User: What is the target, and where does the nanobody sit on it?

Target sequence: MKPLPQKRGPHLNLPVVFSPEPEGGFTVTVPSLPGCVTFGKNLNEAKQMAQEAIELYLEDLAADGESLPANTDAFLSTVAVTLPRPALMHA

Starting nanobody: EVQLVESGGGLVQAGESLRLSCAASGSNRRLFLMGWYRQPPGKQREGVAAIFDNGYAKYAESVKGRFAISKANAKNTVYLQMNSLRPEDTAVYYCKVLERPNEYWGQGTQVTVSS

Modelled complex:
Amino acid sequence: MKPLPQKRGPHLNLPVVFSPEPEGGFTVTVPSLPGCVTFGKNLNEAKQMAQEAIELYLEDLAADGESLPANTDAFLSTVAVTLPRPALMHA
Amino acid sequence: EVQLVESGGGLVQAGESLRLSCAASGSNRRLFLMGWYRQPPGKQREGVAAIFDNGYAKYAESVKGRFAISKANAKNTVYLQMNSLRPEDTAVYYCKVLERPNEYWGQGTQVTVSS
């Protein structure tokens, strides 16, 4: 059980999604924070920008009196799926 | 409630320029993304340009080097400078903003480029 309450920004891990752009760089979205998006020109910068965007988003939640996310065990993973067959063109 | 006011569309000749603007009135929260999408006749809506809260901009490959997105933070206004216009740029252009948790869309402005 976590001790109550922490005075300085405790560590919080949130899952993020990096979407490579065709022209380089990554758009970053945060599945648990709707509307939190950013961009970085390479992966290292995108991680830094994600941290900054998330911190701003959380400040905005707090300023509006909204609940902050709890520390979570949530994670992103992949699952294998079978694609449907492509439709055949019939001339 | 966010309301988007778009302006600047119209009819122009190929090679000319237009400047679109979109003001996001009624916003009380940070706008993490402002941008422009377009829907060409008979086609799906596609992204054109977006600008993030940190000032980075991204562009569709088809407009890179010809279009420039910018914003005026004090006005919550996004601009799209469209230079060297081509007939294939003809579309309804939509402004979009993200004001958490929602996204908001403008009603669209017609841009028509004749050859």

Expert: The target is a bacterial protein with a HicB-like antitoxin domain. Its site combines a strand carrying V37, T38 and F39 with a hydrophobic helix face at A53, L56 and Y57, bordered by acidic D60, D64 and E66. All structures and binding effects here are computed estimates, with no experimental test. Numbering runs sequentially along each chain, rather than by an antibody scheme, and every change is in the nanobody.

User: What do N54A and Y59Q do in CDR2?

Expert: N54 hydrogen-bonds to the target's T38 and F39 backbone and touches its M49, while Y59 has no lasting contact. The mutant ranks lower than the starting design. Its placement is uncertain. Alanine cannot make those hydrogen bonds, a plausible cost, though Y59Q may contribute.

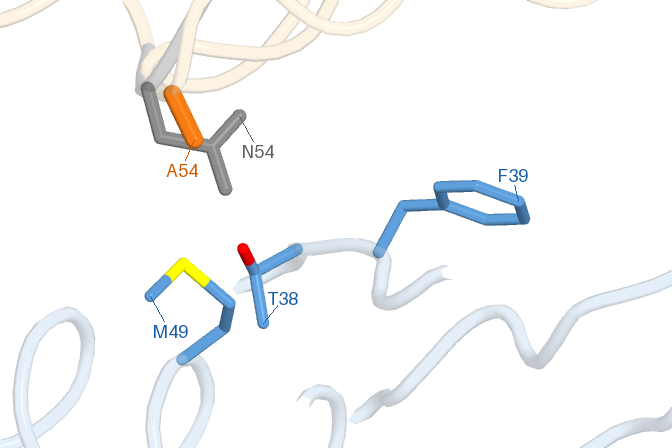
N54A beside target T38, F39 and M49, with the old side chain gray, the new one orange and target residues blue. Here and below, any dashes link polar atoms that lie close in one sampled model; some don't hold up in repeat predictions, and the text doesn't count them.

User: How about R30F, F52M and R100H?

Expert: R30 touches target L56 and pairs with D60. F52 covers target T27 and V37 through F39, and R100 lies against target Y57, D60 and L61, forming salt bridges with D64 and E66. Predicted affinity decreases sharply, and no reliable pose emerges. Losing two positive charges beside an acidic patch could explain this, as could losing the ring over the strand.

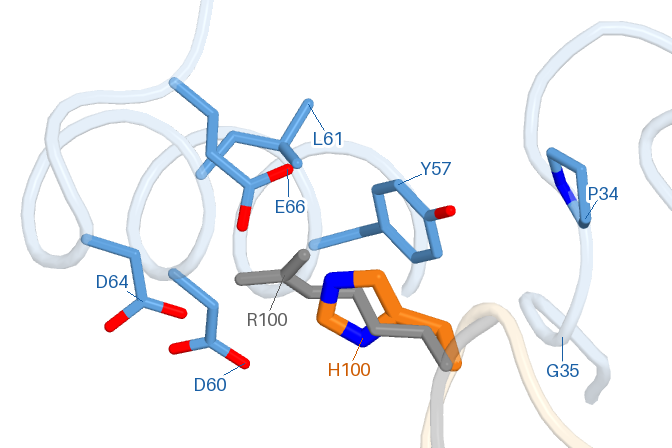
R100H overlaid on the earlier pose, with target P34, G35, Y57, D60, L61, D64 and E66.

User: And F32W, N54D and Y59G?

Expert: F32 in CDR1 rests against target A53, L56 and Y57, N54 bonds to the strand, and Y59 makes no stable contact. This mutant ranks far lower, with no dependable placement. Tryptophan may be too bulky, aspartate lacks asparagine's hydrogen-bond donor, and glycine may loosen the fold, but these effects cannot be separated.

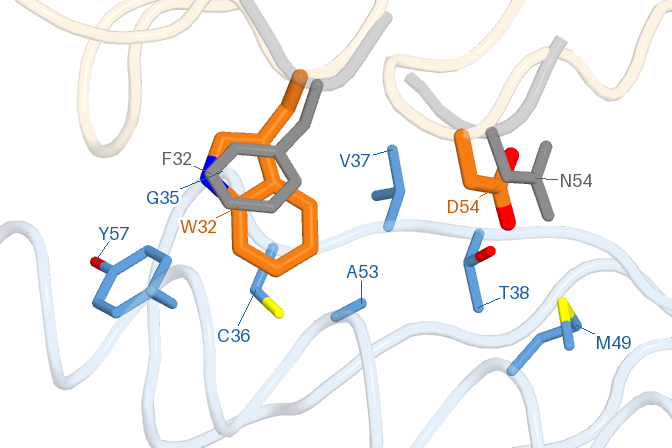
F32W and N54D overlaid on the earlier pose, with target G35, C36, V37, T38, M49, A53 and Y57.

User: What does Y56D do alone?

Expert: Y56 in CDR2 lies against target F39 and E45, hydrogen-bonding to the latter. The predicted effect is strongly negative. The pose is unresolved, but aspartate probably both forfeits the aromatic packing and brings a repelling charge toward target E45.

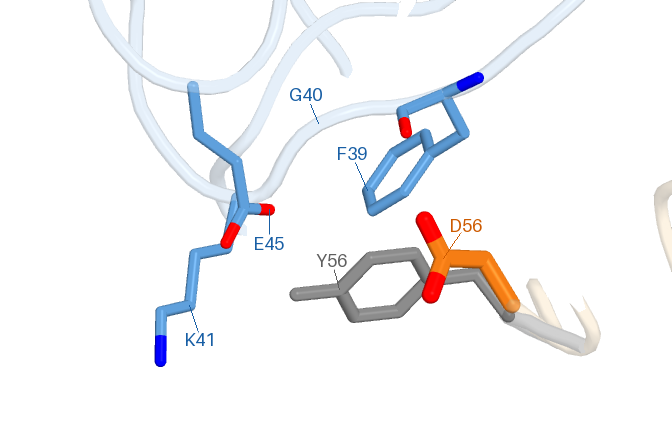
Y56D overlaid on the earlier pose, with target F39, G40, K41 and E45.

User: What about R29H with F32L?

Expert: R29 forms salt bridges with target D64 and E66, and F32 meets the hydrophobic helix face. Predicted affinity decreases greatly, leaving no trustworthy pose. Mostly neutral histidine would weaken the charge pairing, and branched leucine may fit poorly where a flat ring sits.

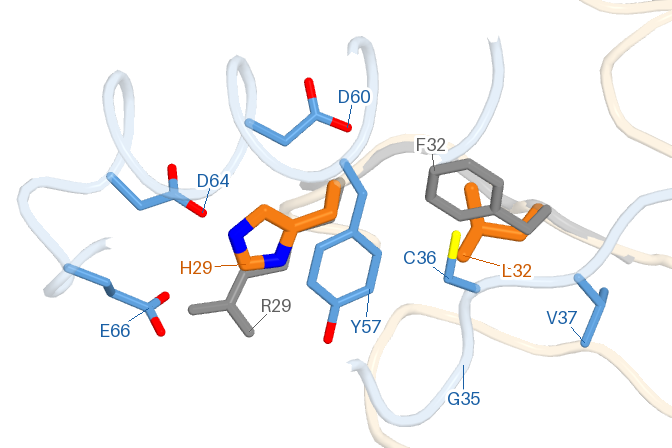
F32L and R29H overlaid on the earlier pose, with target G35, C36, V37, Y57, D60, D64 and E66.

User: What do L98S and P101G do in CDR3?

Expert: L98 contacts target G35 and V37, and P101 rests on target P34. The mutant ranks higher and becomes the running best, so both changes carry forward. S98 only grazes target G35, but G101 makes a backbone-to-backbone hydrogen bond with target P34. The binder's R30 gains a backbone hydrogen bond to target D60 and its F32 reaches target V37, while its K58 loses a hydrogen bond to target T27. A slimmer, more flexible loop may settle better, though neither change can claim sole credit.

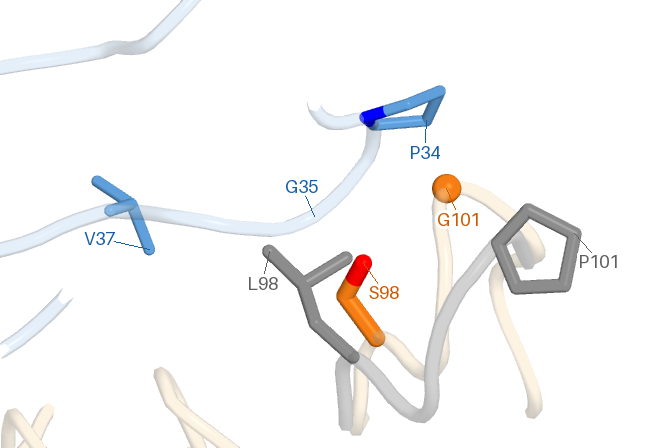
P101G and L98S beside target P34, G35 and V37.

User: What happens with F32N?

Expert: F32 now sits among target C36, V37, A53, L56 and Y57. The mutant ranks far below the running best and cannot be placed reliably. A small polar amide seems a poor filler for this largely hydrophobic pocket.

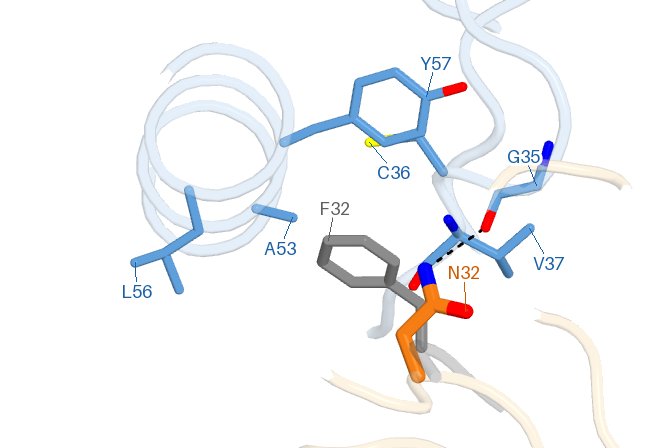
F32N among target G35, C36, V37, A53, L56 and Y57.

User: And L33F, Y56W and G101F together?

Expert: L33 touches target V37, Y56 meets target F39 and E45, and G101 bonds to target P34. There is a large negative predicted effect, and the binding geometry is uncertain. All three side chains grow, so crowding is a reasonable guess.

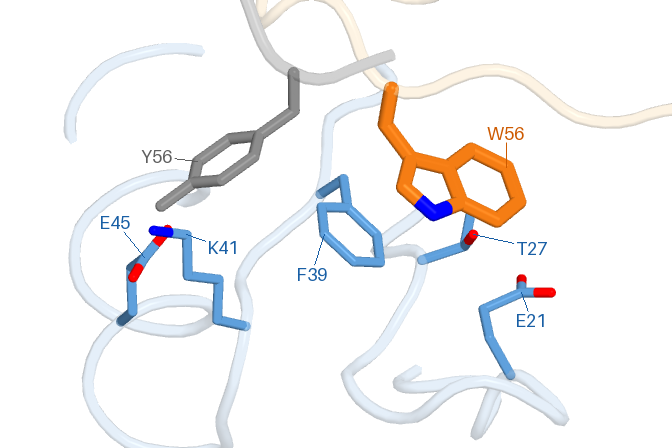
Y56W beside target E21, T27, F39, K41 and E45.

User: How does S98P fare?

Expert: S98 just brushes target G35. Predicted affinity decreases. P98 has no persistent contact, and although the binder's R29 gains contact with target D60, its G101 loses the hydrogen bond to target P34. Proline's restricted backbone may reshape CDR3 unfavorably.

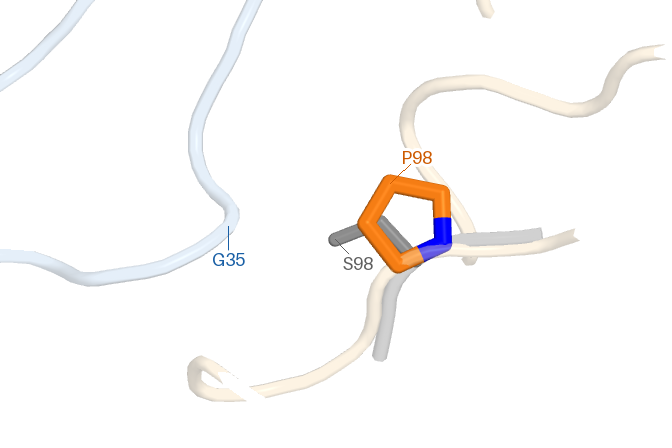
S98P beside target G35.

User: What about R30P?

Expert: R30 touches target L56 and holds target D60 through a salt bridge and a backbone hydrogen bond. This mutant ranks lower. P30 touches both residues but makes neither bond. The binder's N54 and Y56 also lose their hydrogen bonds to target T38 and E45. New contacts, including a salt bridge from its R100 to target D60, apparently fail to compensate.

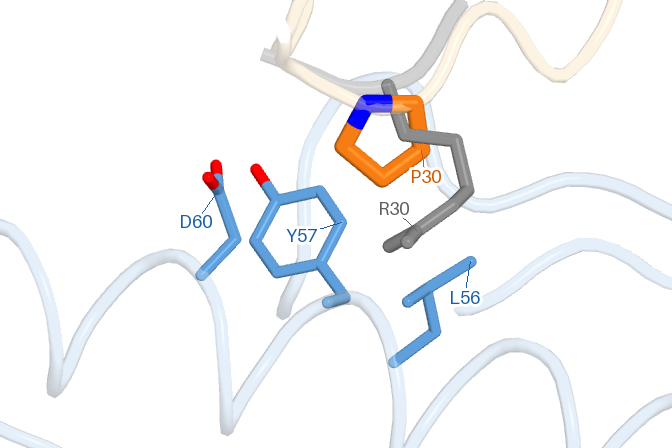
R30P beside target L56, Y57 and D60.

User: And R30H with Y56M?

Expert: R30 engages target L56 and D60, and Y56 engages target F39 and E45. Predicted affinity decreases steeply, with no clear pose. The pair probably weakens the hold on helix and strand at once, removing a charge from one contact and a ring from the other.

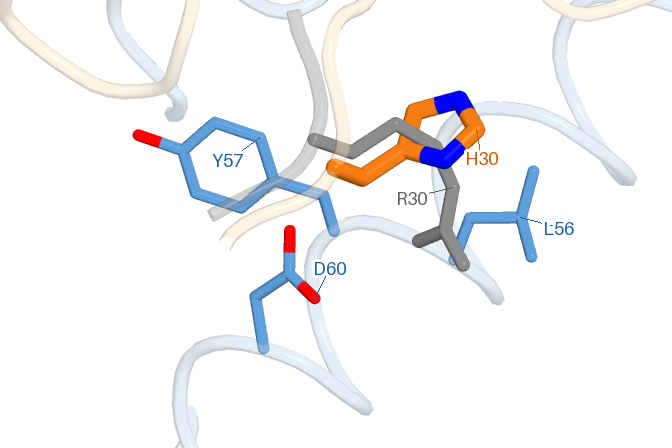
R30H beside target L56, Y57 and D60.

User: What does D53L do?

Expert: D53 in CDR2 makes only glancing contact with target L56. The predicted effect is positive, and L53 joins the running best. Leucine is just as marginal against target L56, so direct packing does not explain the result. The binder's R30 gains a salt bridge with target E59 and its R29 touches target D60, while its F32 loses contact with target C36 and V37. Removing a negative charge near an acidic helix may be what helps.

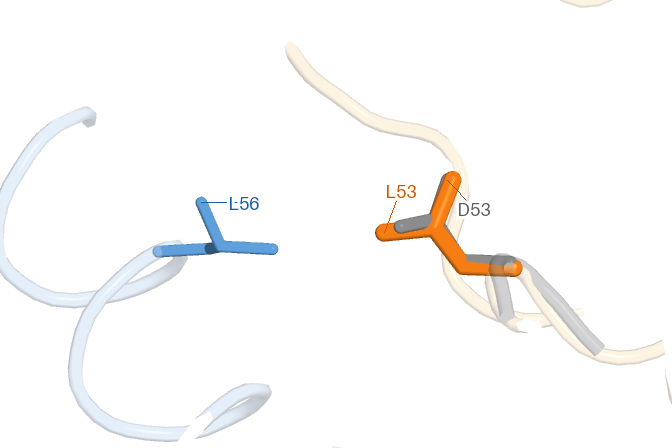
D53L beside target L56.

User: How about R29K, F52R and Y56A?

Expert: R29 touches target D60 and pairs with D64, F52 covers target T27 and V37 through F39, and Y56 meets target F39 and E45. The mutant ranks much lower and lacks a credible pose. Lysine keeps its position's charge, so suspicion falls on losing both rings over the strand, though nothing is isolated here.

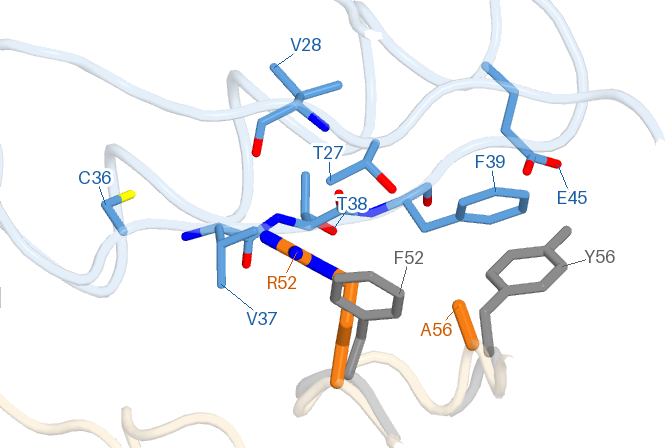
F52R and Y56A overlaid on the earlier pose, with target T27, V28, C36, V37, T38, F39 and E45.

User: What do L31I, E99F and N102Y do?

Expert: None of the three original residues contacts the target consistently. Predicted affinity increases, and all three changes enter the running best. The replacements make no lasting contacts either. The binder's R29 gains target A63 and its F32 regains target V37, while its R100 loses the salt bridge to target E66 and its G101 the hydrogen bond to target P34. These contacts do not explain the gain, which might reflect loop shape or the removal of another negative charge.

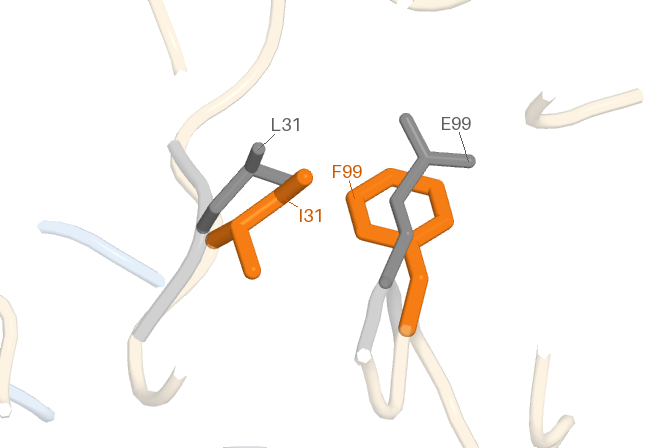
L31I and E99F, with no target residue near enough to draw.

User: And I31L, L53E and S98L?

Expert: I31 and S98 now have no stable contact, and L53 skims target L56. The predicted effect is negative. L31 stays off the target, E53 still skims target L56, and L98 touches target G35. An acid at position 53 again accompanies the lower rank, consistent with charge repulsion, although the two reversions may also matter.

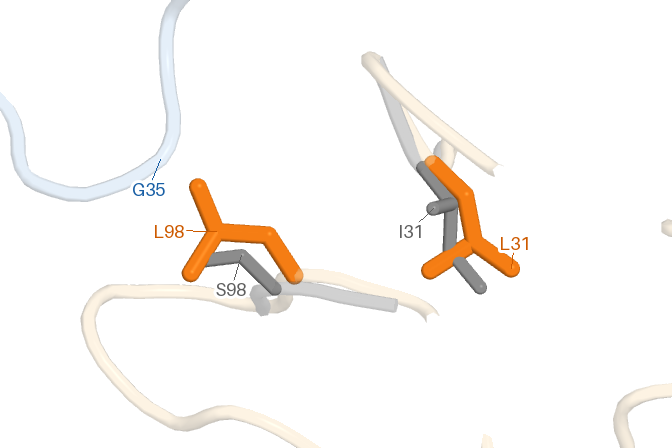
S98L and I31L, with target G35.

User: What about R30D, Y56V and G101L?

Expert: R30 hydrogen-bonds to the target's L56 backbone and pairs with its E59 and D60. Y56 rests on target F39, and G101 lightly contacts target P34 and G35. Predicted affinity decreases substantially. D30 keeps a backbone hydrogen bond to target D60 but puts a like charge beside it. V56 still touches target F39, L101 touches target P34, and the binder's N54 loses its bond to target T38. The charge reversal is a likely contributor.

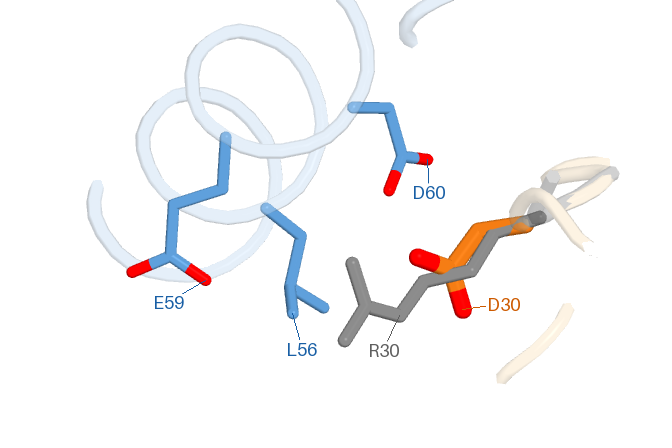
R30D beside target L56, E59 and D60.

User: How does F32G fare?

Expert: F32 contacts target C36, V37, A53, L56 and Y57. The mutant ranks far lower, with no settled pose. Removing the side chain presumably leaves the space between strand and helix empty.

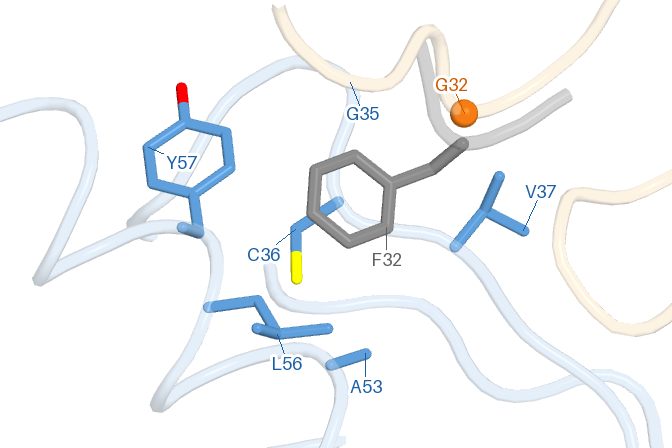
F32G among target G35, C36, V37, A53, L56 and Y57.

User: And F32H?

Expert: F32 starts from those same contacts. Predicted affinity is essentially unchanged, and the running best keeps phenylalanine. H32 retains target C36, V37, A53 and Y57, missing L56. Alongside the other substitutions here, this suggests that a flat ring of modest size matters more than hydrophobicity alone.

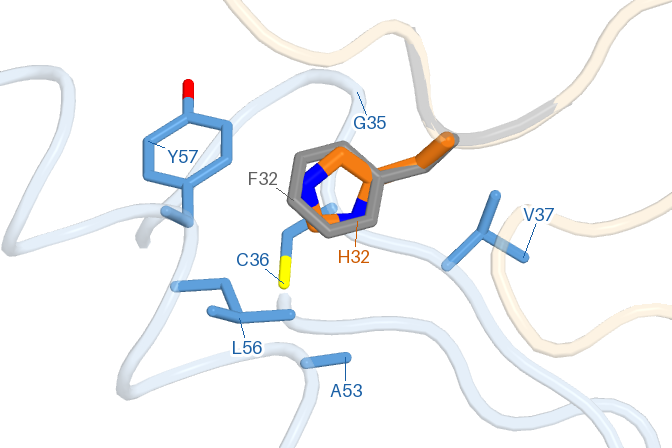
F32H among target G35, C36, V37, A53, L56 and Y57.

User: Which design is best overall?

Expert: The design carrying L31I, D53L, L98S, E99F, P101G and N102Y ranks far higher than the start and has a confidently predicted interface.

Its sequence is: EVQLVESGGGLVQAGESLRLSCAASGSNRRIFLMGWYRQPPGKQREGVAAIFLNGYAKYAESVKGRFAISKANAKNTVYLQMNSLRPEDTAVYYCKVSFRGYEYWGQGTQVTVSS

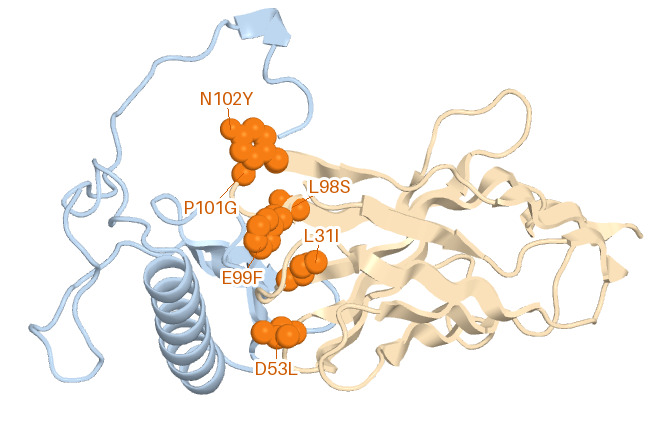
The final complex, with the target pale blue, the binder pale orange and side chains that differ from the start as orange spheres.

User: What does this target want from a binder?

Expert: The predictions favor a hydrophobic center flanked by positive charge. On the binder, position 32 suits phenylalanine or histidine between the target's strand and helix, with L33 alongside. Aromatic F52 and Y56 cover the strand around target F39, and N54 supplies an amide for hydrogen bonding. Arginines at 29, 30 and 100 engage target E59, D60 and D64. Single changes support the roles of binder positions 30, 32 and 56, while the others rest on contacts and combined changes.

Around that core, the predictions favor leucine over an acid at 53, the small pair S98 and G101, and I31, F99 and Y102 as a group. They disfavor acids at 30 or 56, proline at 30 or 98, glycine or asparagine at 32, and enlarging positions 33, 56 and 101 together.